Scientist: The target is the acyl-coenzyme A thioesterase PaaI from unclassified Lentisphaerota, and the site is a stretch of beta strands with adjoining loops.

The target's sequence is: MPVDYEAKKAFLNENDTFAKANGIRLEVLREGYAEAVLEANENSLNGLRTIQGGAIFTVADFAFAGGANSWGEKCIAMSAGIAFVRPGTGKVLRAVAKAVNKGRRSCLFDVEVFDEQTKLVAKVSFTGFFYEK

The starting nanobody is: QVKLQESGGGLVQPGESLTLSCAVSVRLSDFSIMGWYRQAPGKQREMVASIFLGGITVYLDSVKGRFTVSRDNTKNTVKLQMNSLKPEDTAIYYCNAVRFTIYSTDHYWGQGTQVTVSS

Numbering runs sequentially along each chain, with no antibody scheme. What are the outcomes based on?

Colleague: Every effect reflects how a structure prediction rates the interface, so structures and outcomes alike are computed, not measured. Each edit is made on the working design, the best one so far.

Scientist: What does I33D do in CDR1?

Colleague: The modelled interface deteriorates. Isoleucine brushes the target's Arg94, Asp115, Glu116 and Thr118, while the aspartate design has no reliable placement. The nearby acids may repel the added negative charge.

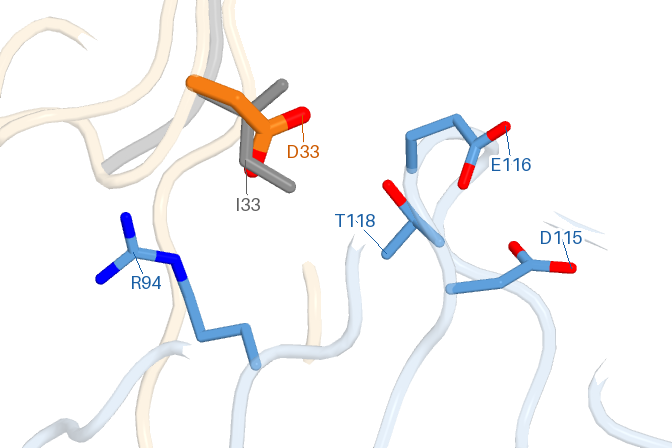
I33D is overlaid on the earlier pose, with the old side chain gray, the new one orange, and target Arg94, Asp115, Glu116 and Thr118 blue. Only one of the repeated predictions is pictured each time, with dashes for its possible hydrogen bonds; the text goes by what most predictions agree on, which may be fewer bonds.

Scientist: And V98H, in CDR3?

Colleague: It comes out behind in the prediction. Valine grazes target Thr118, and with histidine the docking becomes uncertain. A larger, polar ring may not fit there.

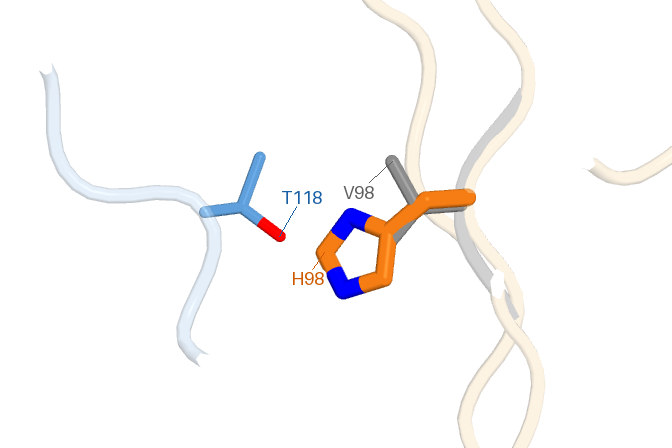
V98H is shown with target Thr118.

Scientist: What about S104T, further along that loop?

Colleague: That is expected to reduce affinity. Serine only skims target Lys98, yet threonine leaves the nanobody without a dependable pose. So faint a contact doesn't explain the loss.

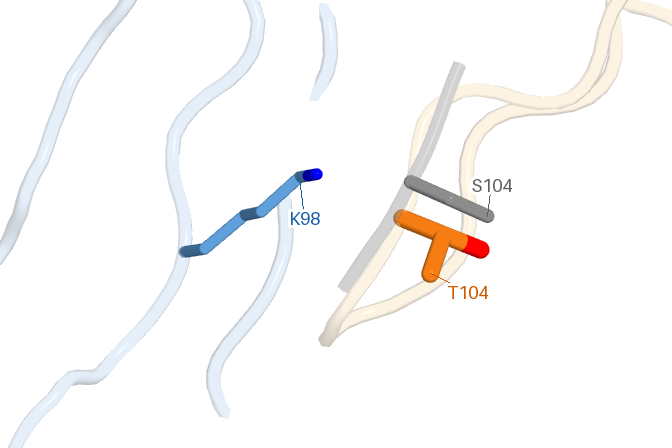
S104T appears beside target Lys98.

Scientist: How does M34T in CDR1 fare?

Colleague: The modelled interface improves greatly, and this becomes the working design. Neither residue keeps a contact with the target, so the effect is probably indirect, perhaps through repacking within the nanobody. Binder Met47 now rests against target Glu116, binder Ser50 hydrogen-bonds to that glutamate's backbone, and binder Val98 settles against target Thr118. A backbone hydrogen bond between binder Ser32 and target Arg94 is lost.

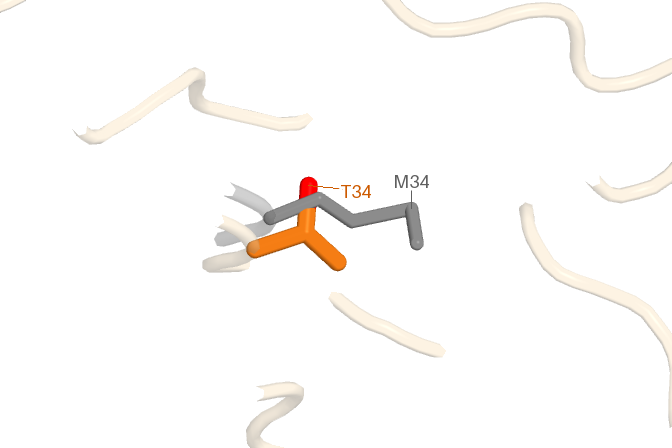
M34T is shown with no target residue near enough to draw.

Scientist: What happens with I102W in CDR3?

Colleague: It falls behind in the prediction. Isoleucine lies against target Lys98, and tryptophan also reaches the target's Gly32, Tyr33 and Ala99. But binder Ser50 loses its hydrogen bond to target Glu116, suggesting that accommodating the big ring disturbs the fit elsewhere.

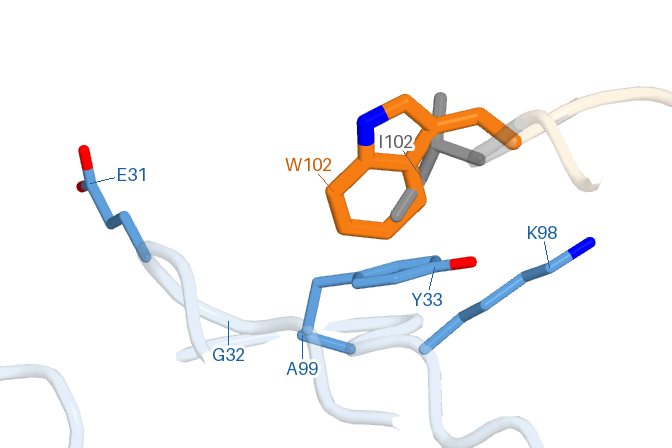
I102W is drawn with target Gly32, Tyr33, Lys98 and Ala99.

Scientist: And I56V in CDR2?

Colleague: Predicted affinity is about the same, so isoleucine stays. It meets the target's Arg25, Val37 and Glu39, whereas valine meets Glu39 and Val92. Both are branched and hydrophobic, and the exchanged contacts seem to balance.

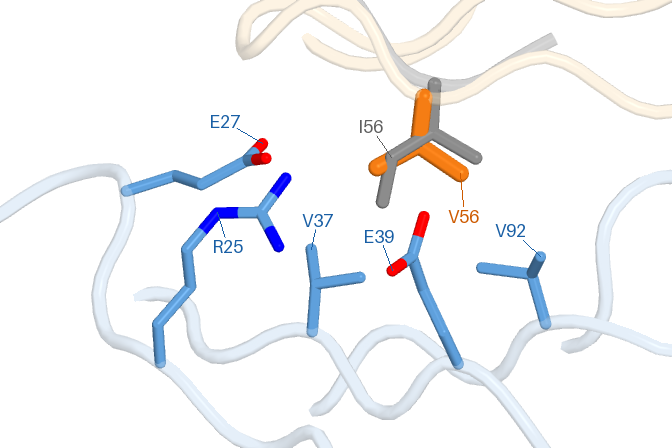
I56V is shown among target Arg25, Val37, Glu39 and Val92.

Scientist: What does G54I do in the same loop?

Colleague: The modelled interface deteriorates sharply. Glycine's backbone hydrogen-bonds to target Glu27, and with isoleucine no convincing arrangement emerges. That bond may need a close approach or a backbone shape that a side chain hinders.

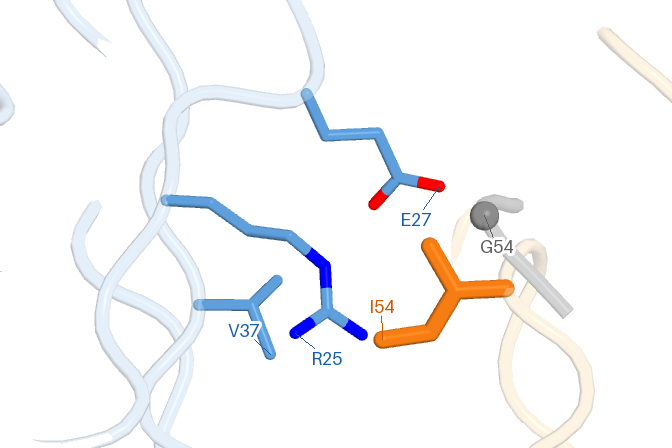
G54I appears with target Arg25, Glu27 and Val37.

Scientist: How about F52Y, also in CDR2?

Colleague: It is expected to reduce affinity. Phenylalanine contacts the target's Val92, Arg94 and Glu116. Tyrosine keeps the first two but loses Glu116, and binder Ser50's hydrogen bond to that residue goes too. The added hydroxyl may displace this target loop.

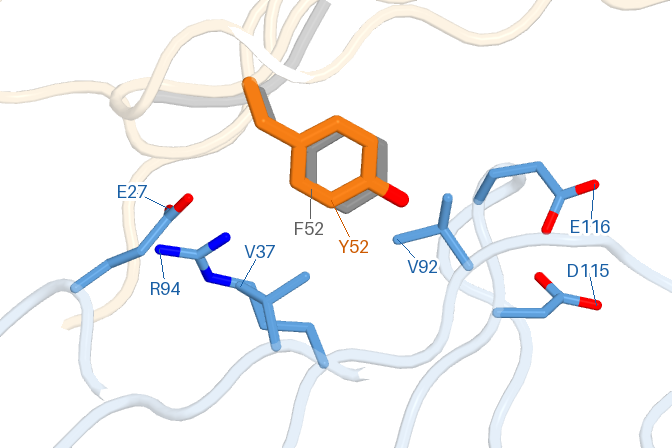
F52Y is drawn with target Val92, Arg94 and Glu116.

Scientist: And F52L?

Colleague: That comes out ahead in the prediction and joins M34T in the working design. Leucine trades the ring's contacts for target Val37, while binder Phe100 gains contact with target Thr118. A smaller hydrophobic side chain plausibly suits the valine and lets the neighbouring loops settle.

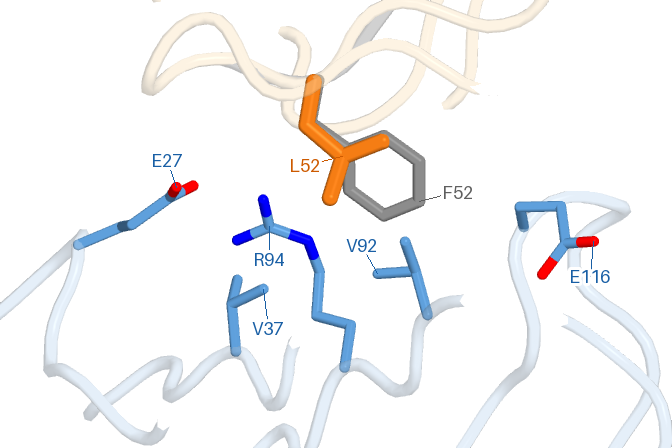
F52L is shown with target Val37, Val92, Arg94 and Glu116.

Scientist: Back in CDR3, what does S104F do?

Colleague: Predicted affinity drops steeply. Phenylalanine, like serine, makes only glancing contact with target Lys98, so the contacts leave this unexplained. Since threonine also loses, the loop may prefer a very small residue here.

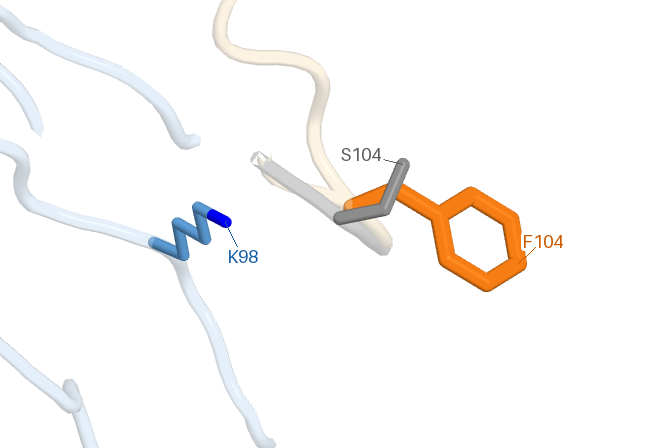
S104F appears beside target Lys98.

Scientist: What about F100L in that loop?

Colleague: It comes out far behind in the prediction. Phenylalanine nestles among the target's Glu35, Arg94, Val96, Phe114 and Thr118, and its backbone hydrogen-bonds to target Tyr33. The leucine design cannot be placed reliably. It probably lacks the broad, flat face needed to cover this patch of hydrophobic groups and the carbon stems of charged side chains.

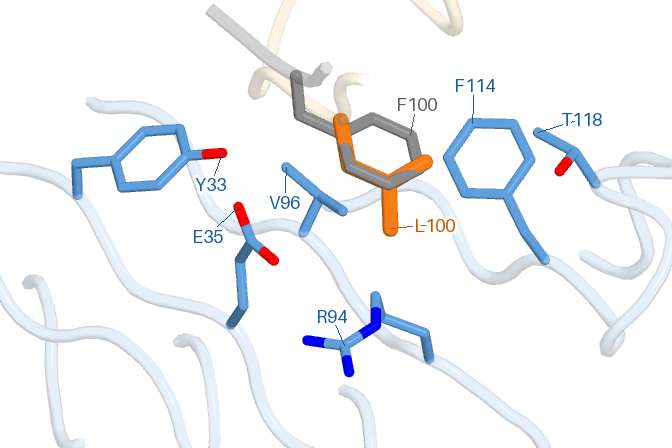
F100L is overlaid on the earlier pose, with target Tyr33, Glu35, Arg94, Val96 and Phe114.

Scientist: And H107L, near the end of CDR3?

Colleague: The modelled interface deteriorates severely. Histidine leans on target Thr118, and leucine leaves the binding mode unresolved. A purely hydrophobic side chain may be a poor partner for the polar groups around that threonine.

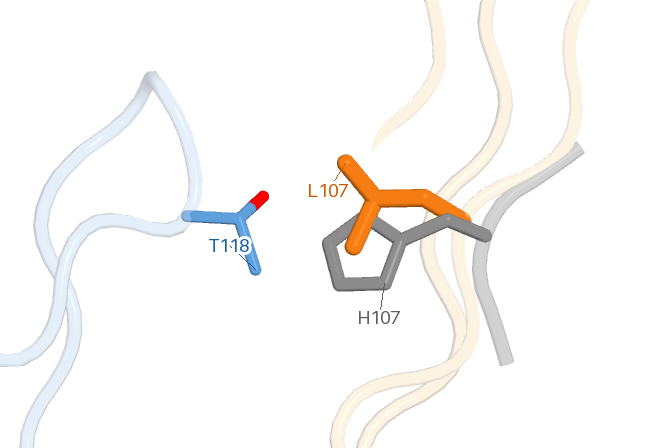
H107L is laid onto the earlier pose beside target Thr118.

Scientist: How does F100H fare?

Colleague: It is expected to reduce affinity greatly. Phenylalanine's packing around target Val96 and Phe114 gives way to an uncertain pose. Histidine is aromatic too, but presumably too small and polar for the patch.

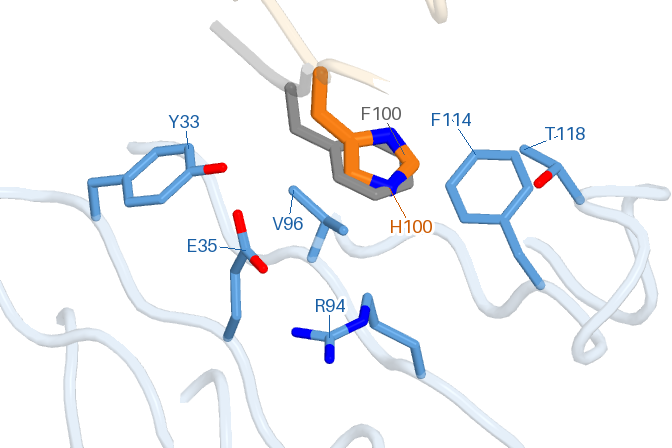
F100H is shown with target Glu35, Arg94, Val96 and Phe114.

Scientist: What does I56W do in CDR2?

Colleague: The design lands far behind in the prediction. In the working design isoleucine rests on target Glu39, whereas tryptophan yields no trustworthy placement. Given that valine is tolerated, excess bulk is the likely problem.

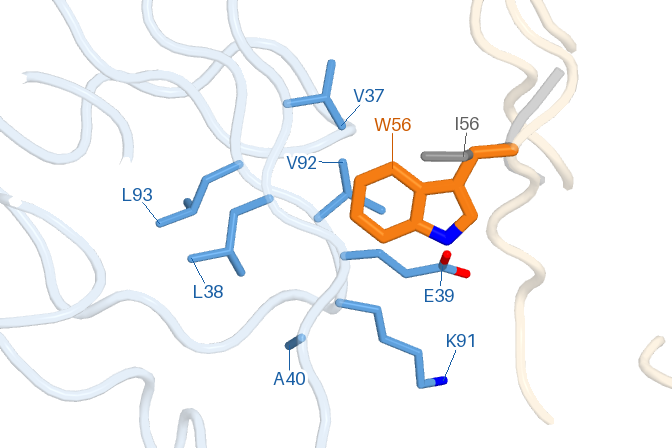
I56W is overlaid on the earlier pose, with target Val37, Glu39, Lys91 and Val92.

Scientist: And G54H nearby?

Colleague: The modelled interface deteriorates badly. Histidine presses against target Glu27, but glycine's backbone hydrogen bond to it is gone. As with isoleucine, a side chain appears to obstruct the backbone's approach.

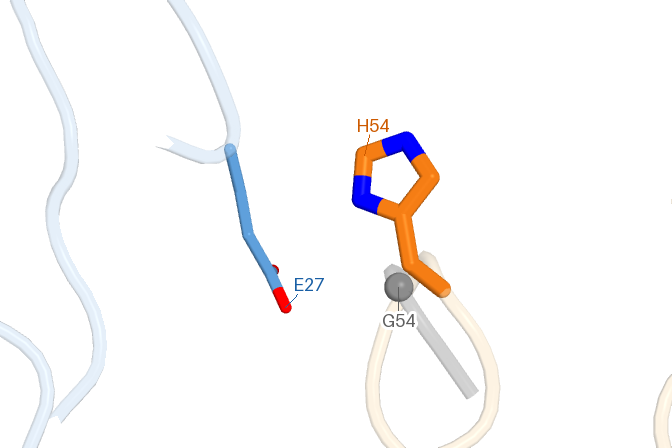
G54H appears beside target Glu27.

Scientist: What happens with F100Y in CDR3?

Colleague: A large reduction in affinity is expected. Tyrosine keeps phenylalanine's contacts except target Thr118, which gains a hydrogen bond from binder His107. Meanwhile binder Ile33 parts from target Arg94, and binder Met47 from target Glu116 and Gln117. Making room for the hydroxyl may shift the whole nanobody.

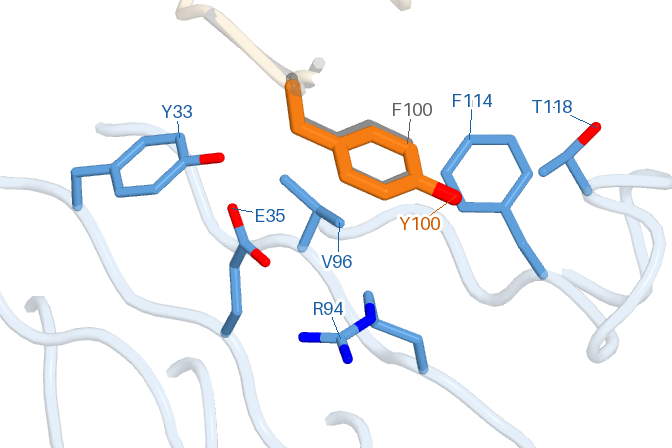
F100Y is drawn with target Glu35, Arg94, Val96, Phe114 and Thr118.

Scientist: And H107R?

Colleague: It comes out about level in the prediction, so histidine stays. Arginine replaces the packing against target Thr118 with a hydrogen bond to its backbone. Set beside the leucine result, this suggests polarity matters more here than shape.

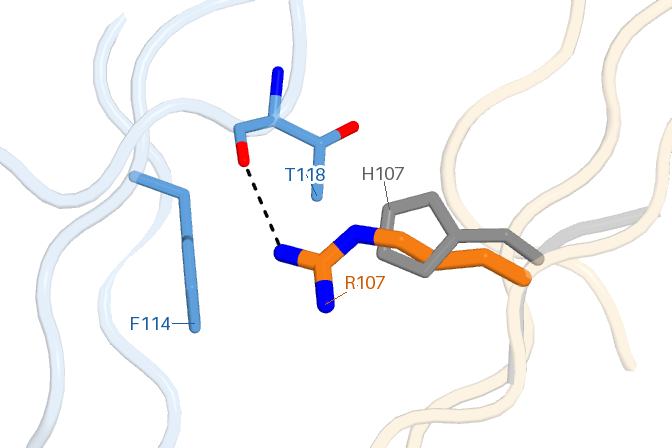
H107R is shown with target Phe114 and Thr118.

Scientist: Which design is best overall?

Colleague: M34T/F52L, which comes out far ahead of the start, though its predicted interface is only moderately confident.

Its sequence is: QVKLQESGGGLVQPGESLTLSCAVSVRLSDFSITGWYRQAPGKQREMVASILLGGITVYLDSVKGRFTVSRDNTKNTVKLQMNSLKPEDTAIYYCNAVRFTIYSTDHYWGQGTQVTVSS

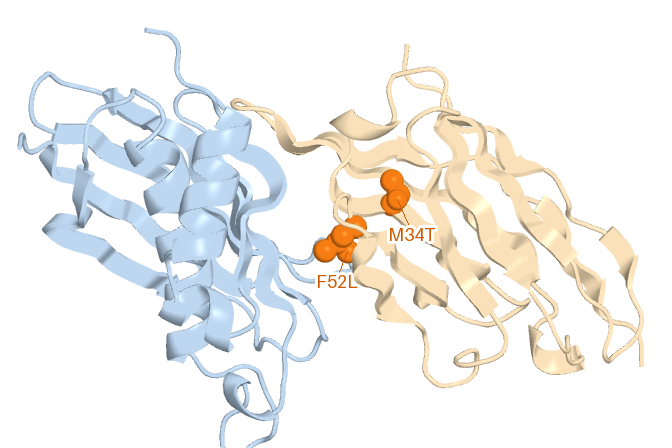
The whole complex shows the target in pale blue, the binder in pale orange and the M34T/F52L side chains as orange spheres.

Scientist: So what does this target want from a binder?

Colleague: The predictions favor phenylalanine at binder position 100, covering the patch around target Val96 and Phe114, and glycine at 54, bonding through its backbone to target Glu27. They favor modest aliphatic side chains in CDR2: leucine at 52 against target Val37, and isoleucine or valine at 56 against target Glu39. Binder position 107 suits histidine or arginine beside target Thr118. Threonine at binder position 34 seems to help indirectly, bringing the binder's Met47 and Ser50 onto target Glu116.

In the binder, the predictions argue against aspartate at 33, histidine at 98, leucine at 107, and even close substitutes for Phe100. They also disfavor added bulk at 52, 54, 56, 102 and 104, even where the larger side chain reaches more of the target.